The target is ribosomal protein L11 methyltransferase from a Rhodospirillaceae bacterium.

Target sequence: MTETDLKQKNIEPPFWAFAWPGGQAIARYILDNPSLVKNKSVLDLASGSGIAGIAALAASARHVDFNDIDPLACNSIHLNCAANGLKVYPSILRKNLIAGPTNKRSQKNSWEIIVAGDVFYEQPMSQKIFEWLLNRAREGTEVLIGDPGRCYFPEGPIEMLYQYSVKTSKMIEKEDEIVSRVYRLLHHGG

Starting minibinder sequence: MSEKEKEKQKEIDKEMEELAKELAKKYPKLKIERFPGIIYKIYNVKPEHLYEILEIVRRRARRR

Modelled complex:
């Protein structure tokens, strides 16, 4: 969800600093299962506040790239990394990773795991993101999705791993807590 | 958590309380929120204040 979308809902800025429910679930899952990211290269796709990628760093990921096209989100990532004791500047990829040509080997910095929280909120972008993630999974990347049941959550080869009751902003979700789930993309028919 | 990890977490929580008090003097709407598993998030920050807040946060983090 962009700042413009939030303004249309009369939600007070800065919207990109919110810990969205999907990102919260991913962060909790990573902290509960640190071997998932330990010593691995991680992409936090459309990171927003950075909480999922920060959790990966706290769980001893070898490297985290934070991705977001919104410069305000990138500033939020810096702030939240510093607040959580990260002493080096975070690696931020401020570009649209989904729109570029999809080439299995064009991205030389292969991520071993990609986490994507709260990315399925509008079409056609939700479909494009899911297809991009499926391609990464087919290339051998572990892909986790965090989502509270957004209306554009895709149908496809996904497995629900766990769910959490997570805090949210009443201004965004009408409730103090909602259920958010962590899924893994399946890259084989089984 | 080990006892060592619990003691380190208490130290971090204390530093975050002090940070929140310091920042509240200049930015009363700013909030620092702890999520399960020790992740802190700072929010309600106006974009024009971000750089100054970041410098304060980084300075205090370096002292730990």
């Amino acid at each position: 969800m962009t700042e413009t979308d939030l303004k249309q809902k009369n939600i007070e800025p800065p919207f990109w600093a919110f810990a969205w429910p999907g990102g919260q679930a991913i962060a909790r899952y990573i902290l509960d299962n640190p071997s998932l990211v330990k010593n691995k290269s991680v992409l936090d796709l459309a990171s927003g506040s950075g909480i999922a990628g920060i959790a990966a760093l706290a769980a001893s990921a070898r490297h985290v790239d934070f991705n977001d096209i919104d410069p305000l989100a990138c500033n939020s990532i810096h702030l939240n990394c510093a607040a959580n004791g990260l002493k080096v500047y975070p690696s931020i990829l401020r570009k649209n990773l989904i729109a570029g040509p999809t080439n299995k080997r064009s991205q030389k910095n292969s991520w071993e795991i990609i986490v994507a929280g709260d990315v399925f909120y509008e079409q056609p972008m939700s479909q494009k993101i899911f297809e991009w993630l499926l391609n990464r999974a087919r290339e051998g990347t572990e892909v986790l999705i965090g989502d509270p049941g957004r209306c554009y959550f895709p149908e496809g080869p996904i497995e629900m791993l766990y769910q959490y009751s997570v805090k949210t902003s009443k201004m965004i979700e009408k409730e103090d807590e909602i259920v958010s789930r962590v899924y893994r993309l399946l890259h084989h028919g089984g | 958590m080990s006892e060592k990890e619990k003691e380190k977490q208490k130290e971090i929580d204390k530093e975050m309380e002090e940070l929140a008090k310091e920042l509240a003097k200049k930015y009363p709407k700013l909030k620092i929120e702890r999520f399960p598993g020790i992740i802190y998030k700072i929010y309600n920050v106006k974009p024009e204040h971000l750089y100054e807040i970041l410098e304060i946060v980084r300075r205090r983090a370096r002292r730990r």

All structures and binding outcomes here are computed predictions, not measurements.

## Candidate 1: Lys41→Ile

In our computational screen, Lys41→Ile is predicted to strengthen binding greatly. The starting binder has no reliable placement on the target. With the mutation it docks, and Ile41, on its second strand, rests against target Ser49, Ile51 and Asn80. A branched hydrocarbon probably suits this site because it can be buried without the cost of stripping water from a charge. This candidate becomes the template, the design that mutations are made on and compared with.

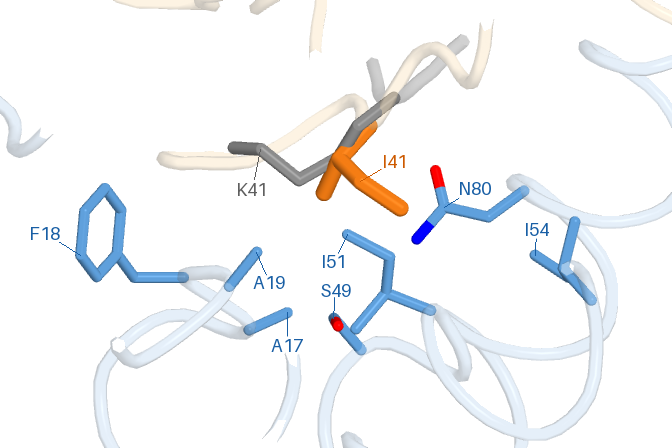
Lys41→Ile, with the old side chain in gray, the new one in orange and target residues, including Ser49, Ile51 and Asn80, in blue. Dashes in these pictures mark polar contacts in a single prediction; only those that persist from model to model count as bonds in the text.

## Candidate 2: Phe35→Ile/Gly37→Val

For the Phe35→Ile/Gly37→Val variant, the predicted strength of binding shrinks sharply. In the template, Phe35 on the first strand lies against target Ala19, Gln24 and Ile51, while loop residue Gly37 grazes target Leu31. The variant cannot be placed with confidence. Losing the broad aromatic face or crowding the loop could each be responsible. The template stays.

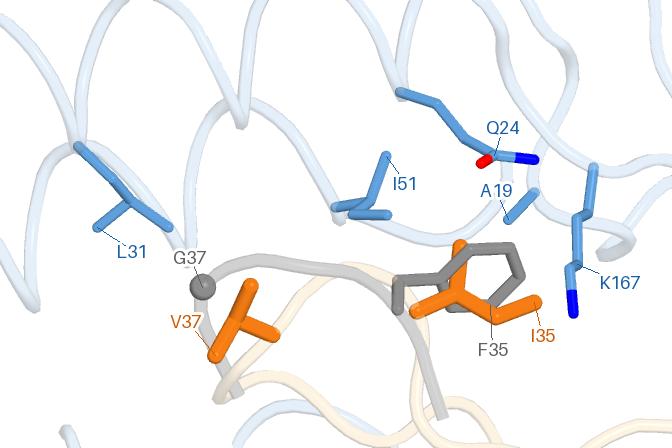
Phe35→Ile/Gly37→Val beside target Ala19, Gln24, Leu31 and Ile51.

## Candidate 3: Ile12→Tyr/Tyr43→Thr

Ile12→Tyr/Tyr43→Thr: a better binder, by prediction. Ile12, in the binder's first helix, has no lasting contact with the target, whereas the longer, polar tyrosine hydrogen-bonds to the backbone of target Ala83 and Gly85. On the second strand, Tyr43 touches target Ala17 and Phe18, and the smaller threonine keeps only Ala17.

Nearby, binder Asn44 gains a backbone-to-backbone hydrogen bond with target Ala17, and binder Val45 and Pro47 settle against target Trp16. A salt bridge from binder Glu33 to target Lys167 is lost. Less bulk at position 43 may let the strand's end approach more closely, but neither mutation can be credited alone. Both enter the template.

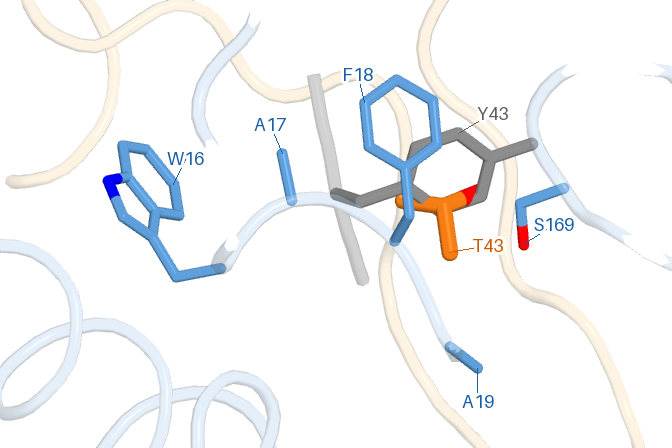
Tyr43→Thr with target Trp16, Ala17, Phe18 and Ala19.

## Candidate 4: Val45→Met/Pro47→Val

For Val45→Met/Pro47→Val, the computed binding verdict is strongly unfavorable. Loop residue Val45 and Pro47, in the binder's second helix, both lean on target Trp16. Met45 meets target Leu79 instead, while Val47 keeps Trp16 and adds target Leu72. Binder Asn44 loses its backbone bond to target Ala17. A flexible methionine and the removal of proline's ring may loosen this corner, though their effects are not separated. Neither is kept.

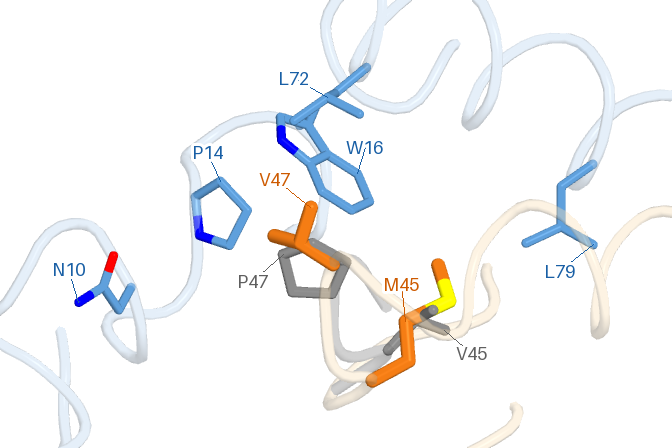
Val45→Met/Pro47→Val near target Trp16, Leu72 and Leu79.

## Candidate 5: Phe35→Ser/Val45→Lys

Our model suggests that Phe35→Ser/Val45→Lys severely hinders recognition of the target. No dependable complex emerges. Serine is probably too small to cover target Ala19, Gln24 and Ile51 as Phe35 does, and lysine brings a charge to where Val45 meets target Trp16. Either change could account for the loss, and the template stands.

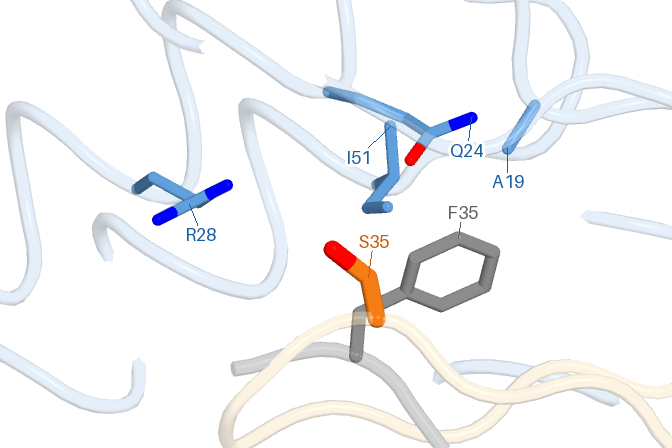
Phe35→Ser with target Ala19, Gln24, Arg28 and Ile51.

## Candidate 6: Tyr40→Ile/Leu54→Met

Tyr40→Ile/Leu54→Met is worth a look, because it is predicted to impair binding greatly. Strand residue 40 keeps its backbone hydrogen bond to target Asn84 and, as isoleucine, also touches target Ala83. In the second helix, Met54 covers target His78 and Leu79 as leucine does.

The losses lie elsewhere: binder Tyr12, Asn44 and Val45 let go of target Gly85, Ala17 and Trp16, respectively. New contacts, such as binder Asn44 with target Pro13, suggest a shifted fit that cannot be traced to either mutation alone. Both are dropped.

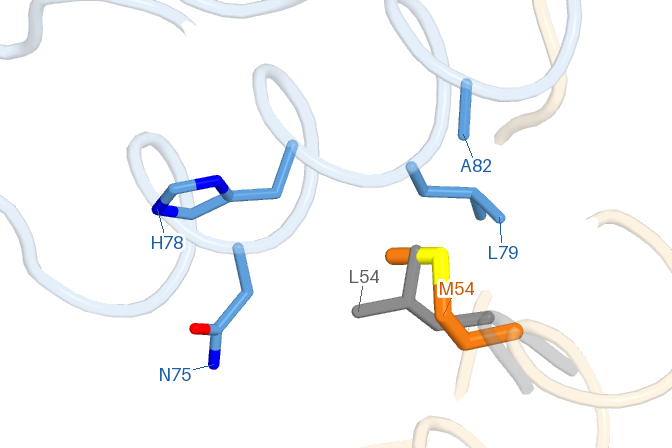
Leu54→Met beside target Asn75, His78, Leu79 and Ala82.

## Candidate 7: Tyr51→Glu

In our screen, Tyr51→Glu is predicted to weaken binding. Tyr51, in the second helix, lies against target Asn75 and hydrogen-bonds to it. Glutamate makes no persistent contact, perhaps because it is shorter and prefers water. The bond from binder Asn44 to target Ala17 also disappears, and added packing by binder Tyr12, Phe35 and Ile39 does not make up the difference. The template is unchanged.

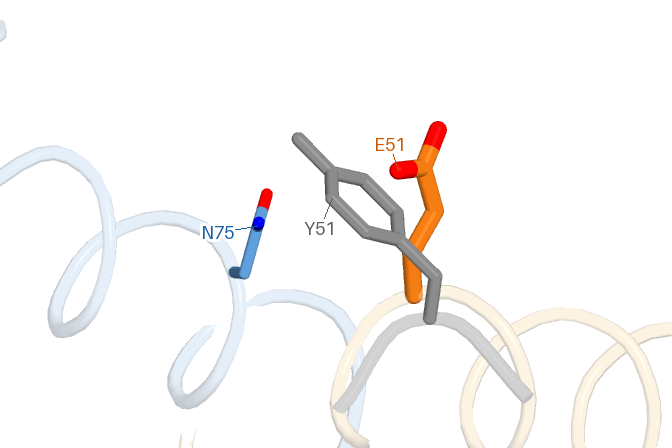
Tyr51→Glu next to target Asn75.

## Candidate 8: Tyr12→Lys/Ile42→Thr

For the Tyr12→Lys/Ile42→Thr variant, modelled binding strength falls steeply, and the binder's position becomes uncertain. In the template, strand residue Ile42 presses on target Leu79 and Ala83 while its backbone bonds to target Asn80. Threonine keeps the branching but offers a hydroxyl to that nonpolar patch. Lysine, meanwhile, replaces the tyrosine that bonds to the target backbone at Ala83 and Gly85. Either could be costly, and neither is carried forward.

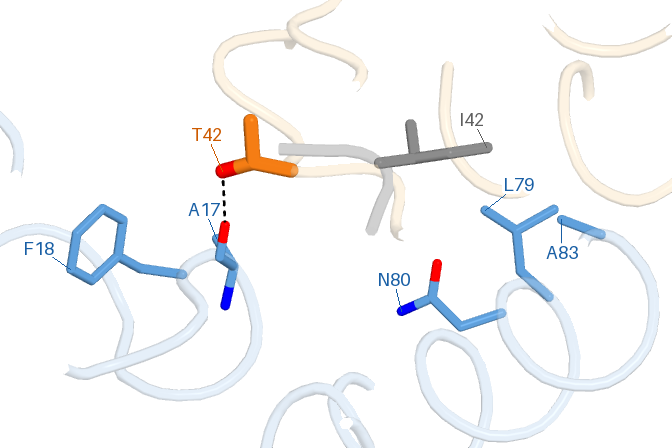
Ile42→Thr with target Leu79, Asn80 and Ala83.

## Candidate 9: Tyr40→Phe

Tyr40→Phe: essentially no change in predicted binding. This position bonds to target Asn84 through its backbone, and the bond survives removal of the side-chain hydroxyl, which appears dispensable. Elsewhere, binder Arg34 and Phe35 pick up target Lys167, and binder Arg58 leaves target Tyr89. With no clear gain, the template keeps tyrosine.

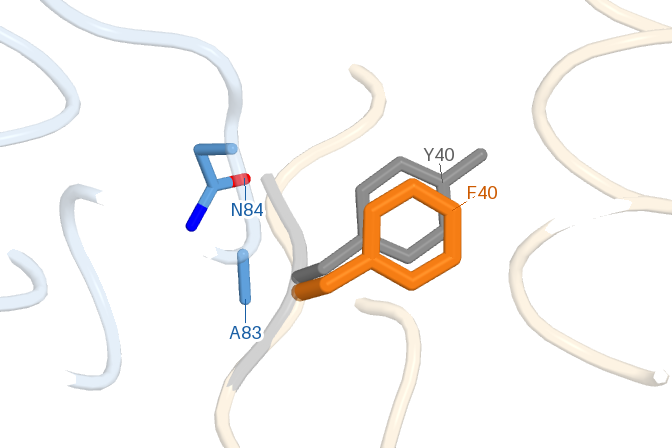
Tyr40→Phe beside target Ala83 and Asn84.

## Candidate 10: Ile41→Lys

For Ile41→Lys, the predicted binding verdict is strongly unfavorable. Ile41 now nestles among target Ala19, Ser49, Ile51 and Asn80. Restoring lysine gives up Ile51 and adds a hydrogen bond to the backbone of target Ala17. Binder Tyr12, Asn44 and Val45 also lose their respective holds on target Gly85, Ala17 and Trp16. The new bond apparently cannot repay the lost packing and the burial of a charge. Ile41 stays.

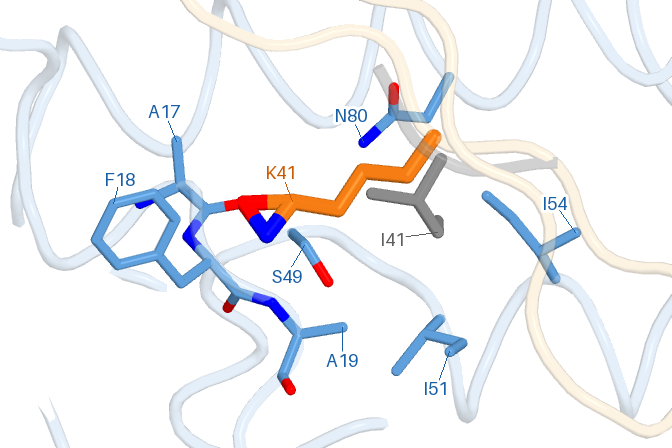
Ile41→Lys among target Ala17, Ala19, Ser49, Ile51 and Asn80.

## Candidate 11: Tyr12→Leu/Ile41→Phe

Our model suggests that Tyr12→Leu/Ile41→Phe greatly hinders recognition of the target. Leu12 touches target Asn84, but its side chain cannot make tyrosine's hydrogen bonds. Phe41 leaves target Ile51 and spreads toward target Ala17 and Phe18, while binder Asn44 loses its bond to Ala17. The ring may be too wide for the site, although the change at position 12 could matter as much. The template is retained.

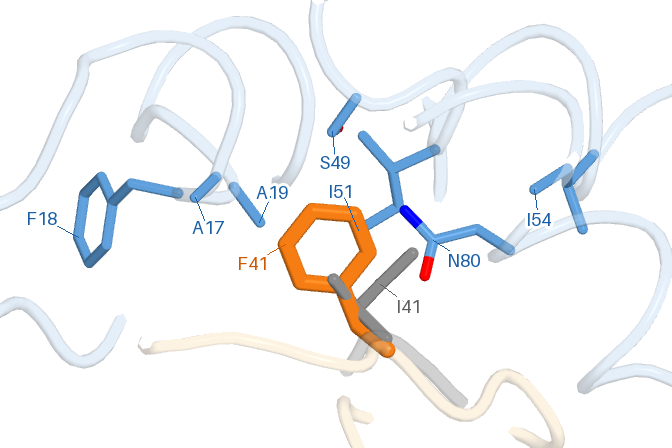
Ile41→Phe with target Ala17, Phe18, Ala19, Ser49, Ile51 and Asn80.

## Candidate 12: Glu33→Lys/Ile39→Leu

Glu33→Lys/Ile39→Leu merits a look, because it markedly impairs computed binding. Position 33, on the first strand, has no stable target contact with either charge. On the second strand, Ile39 fits against target Leu31, Ile54 and Ala55, and leucine misses Ile54. Binder Val45 and Leu50 also leave target Trp16, and binder Asn44 loses its bond to target Ala17. Isoleucine's branching may fit better here, but an indirect effect of the charge reversal remains possible. Neither mutation is kept.

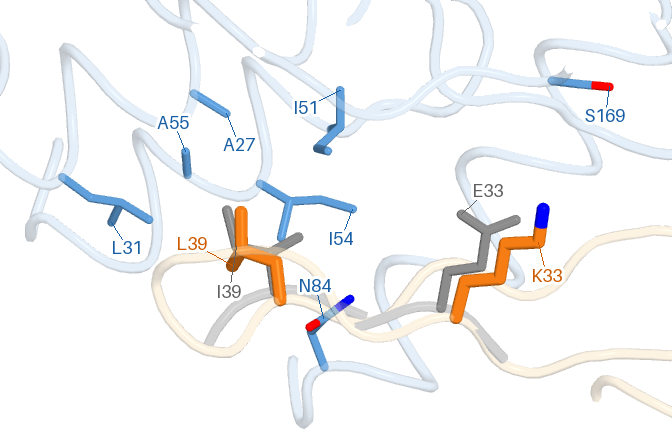
Glu33→Lys/Ile39→Leu with target Leu31, Ile54, Ala55 and Ser169.

## Candidate 13: Ile41→Tyr

In our screen, Ile41→Tyr is predicted to weaken binding greatly. Tyrosine keeps target Ala19 and Ile51 but loses Ser49 and Asn80. Binder Phe35 slides from target Ala19 toward Ala27, Arg28 and Leu31, and binder Asn44 and Val45 detach from target Ala17 and Trp16. As this is a lone mutation, it gives cleaner evidence that a bulky ring here may push the binder out of place. The template keeps isoleucine.

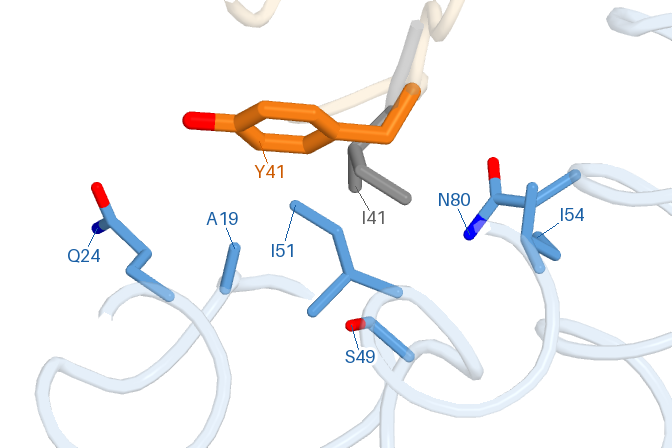
Ile41→Tyr among target Ala19, Ser49, Ile51 and Asn80.

## Candidate 14: Gly37→Ala

For the Gly37→Ala variant, expected binding strength shrinks sharply. Glycine only brushes target Leu31, alanine has no consistent contact, and binder Tyr12 gains packing against target Asn84. These contacts do not explain so large a drop. The loop may need a backbone shape that only glycine adopts easily, which would also fit the result with valine in candidate 2. Gly37 stays.

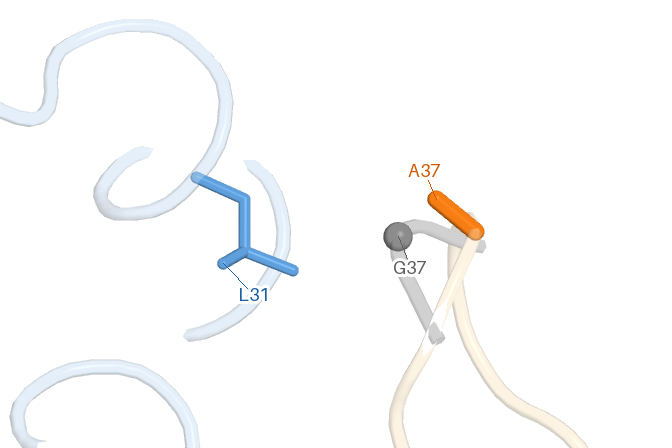
Gly37→Ala next to target Leu31.

## Candidate 15: Val45→Pro/Tyr51→Glu

Val45→Pro/Tyr51→Glu: a better binder, as modelled. Pro45 keeps valine's contact with target Trp16, and binder Thr43 and Asn44 now reach target Phe18. Glu51 again gives up target Asn75, while binder Leu50 and Arg58 part from target Leu72 and Tyr89.

Tyr51→Glu alone is unfavorable on the same template, so the comparison points to proline as the source of the gain. Its ring may hold the loop in a shape that matches the target from Trp16 to Phe18. Both mutations enter the template.

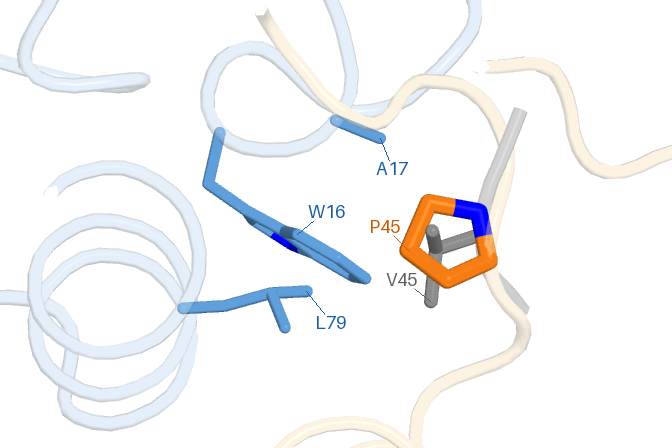
Val45→Pro with target Trp16, Ala17 and Leu79.

## What the predictions favor

Candidate 15 ranks best overall, with a confidently modelled interface and far better predicted binding than the start. It carries Ile12→Tyr/Lys41→Ile/Tyr43→Thr/Val45→Pro/Tyr51→Glu.

Final sequence: MSEKEKEKQKEYDKEMEELAKELAKKYPKLKIERFPGIIYIITNPKPEHLEEILEIVRRRARRR

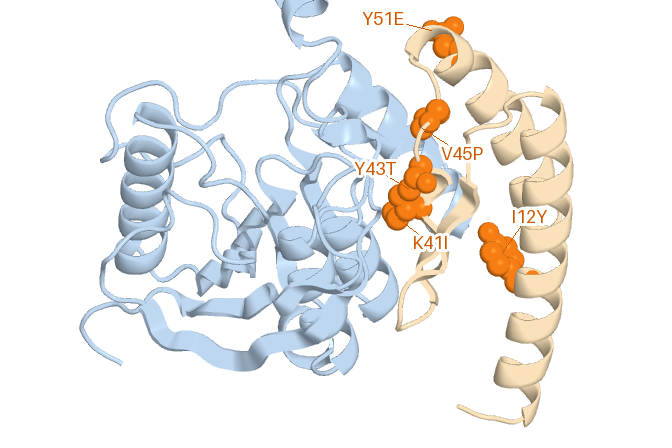
The whole final complex, with the target in pale blue, the binder in pale orange and side chains that differ from the start as orange spheres.

The predictions favor a binder strand that combines branched, nonpolar side chains with backbone hydrogen bonds. Ile41 sits among target Ala19, Ser49, Ile51 and Asn80, flanked by Ile39 against target Leu31, Ile51, Ile54 and Ala55, and Ile42 against target Leu79 and Ala83. The backbones of binder residues 40, 42 and 44 bond to target Asn84, Asn80 and Ala17, respectively, and many weaker candidates lose the Ala17 bond. Tyrosine and phenylalanine serve about equally at position 40.

Before this strand, the favored designs keep an aromatic Phe35 and a glycine at 37. At its other end, they place a small Thr43 by target Phe18, and the compact rings of Pro45 and Pro47 on target Trp16. Binder Leu50, Ile53, Leu54 and Val57 present a nonpolar face to the target helix from Asn75 to Ala83, and binder Tyr12 bonds to that helix's backbone. The preferences at positions 12, 35, 39, 42, 43, 47 and 54 rest on paired mutations and are less certain, and positions 50, 53 and 57 are untested.

The predictions argue against lysine or an aromatic ring at position 41, and against even a methyl group at 37. More tentatively, they disfavor long, flexible side chains at 45. Glu51 appears to be tolerated alongside Pro45, but where position 51 is varied alone, the predictions favor a tyrosine that reaches target Asn75.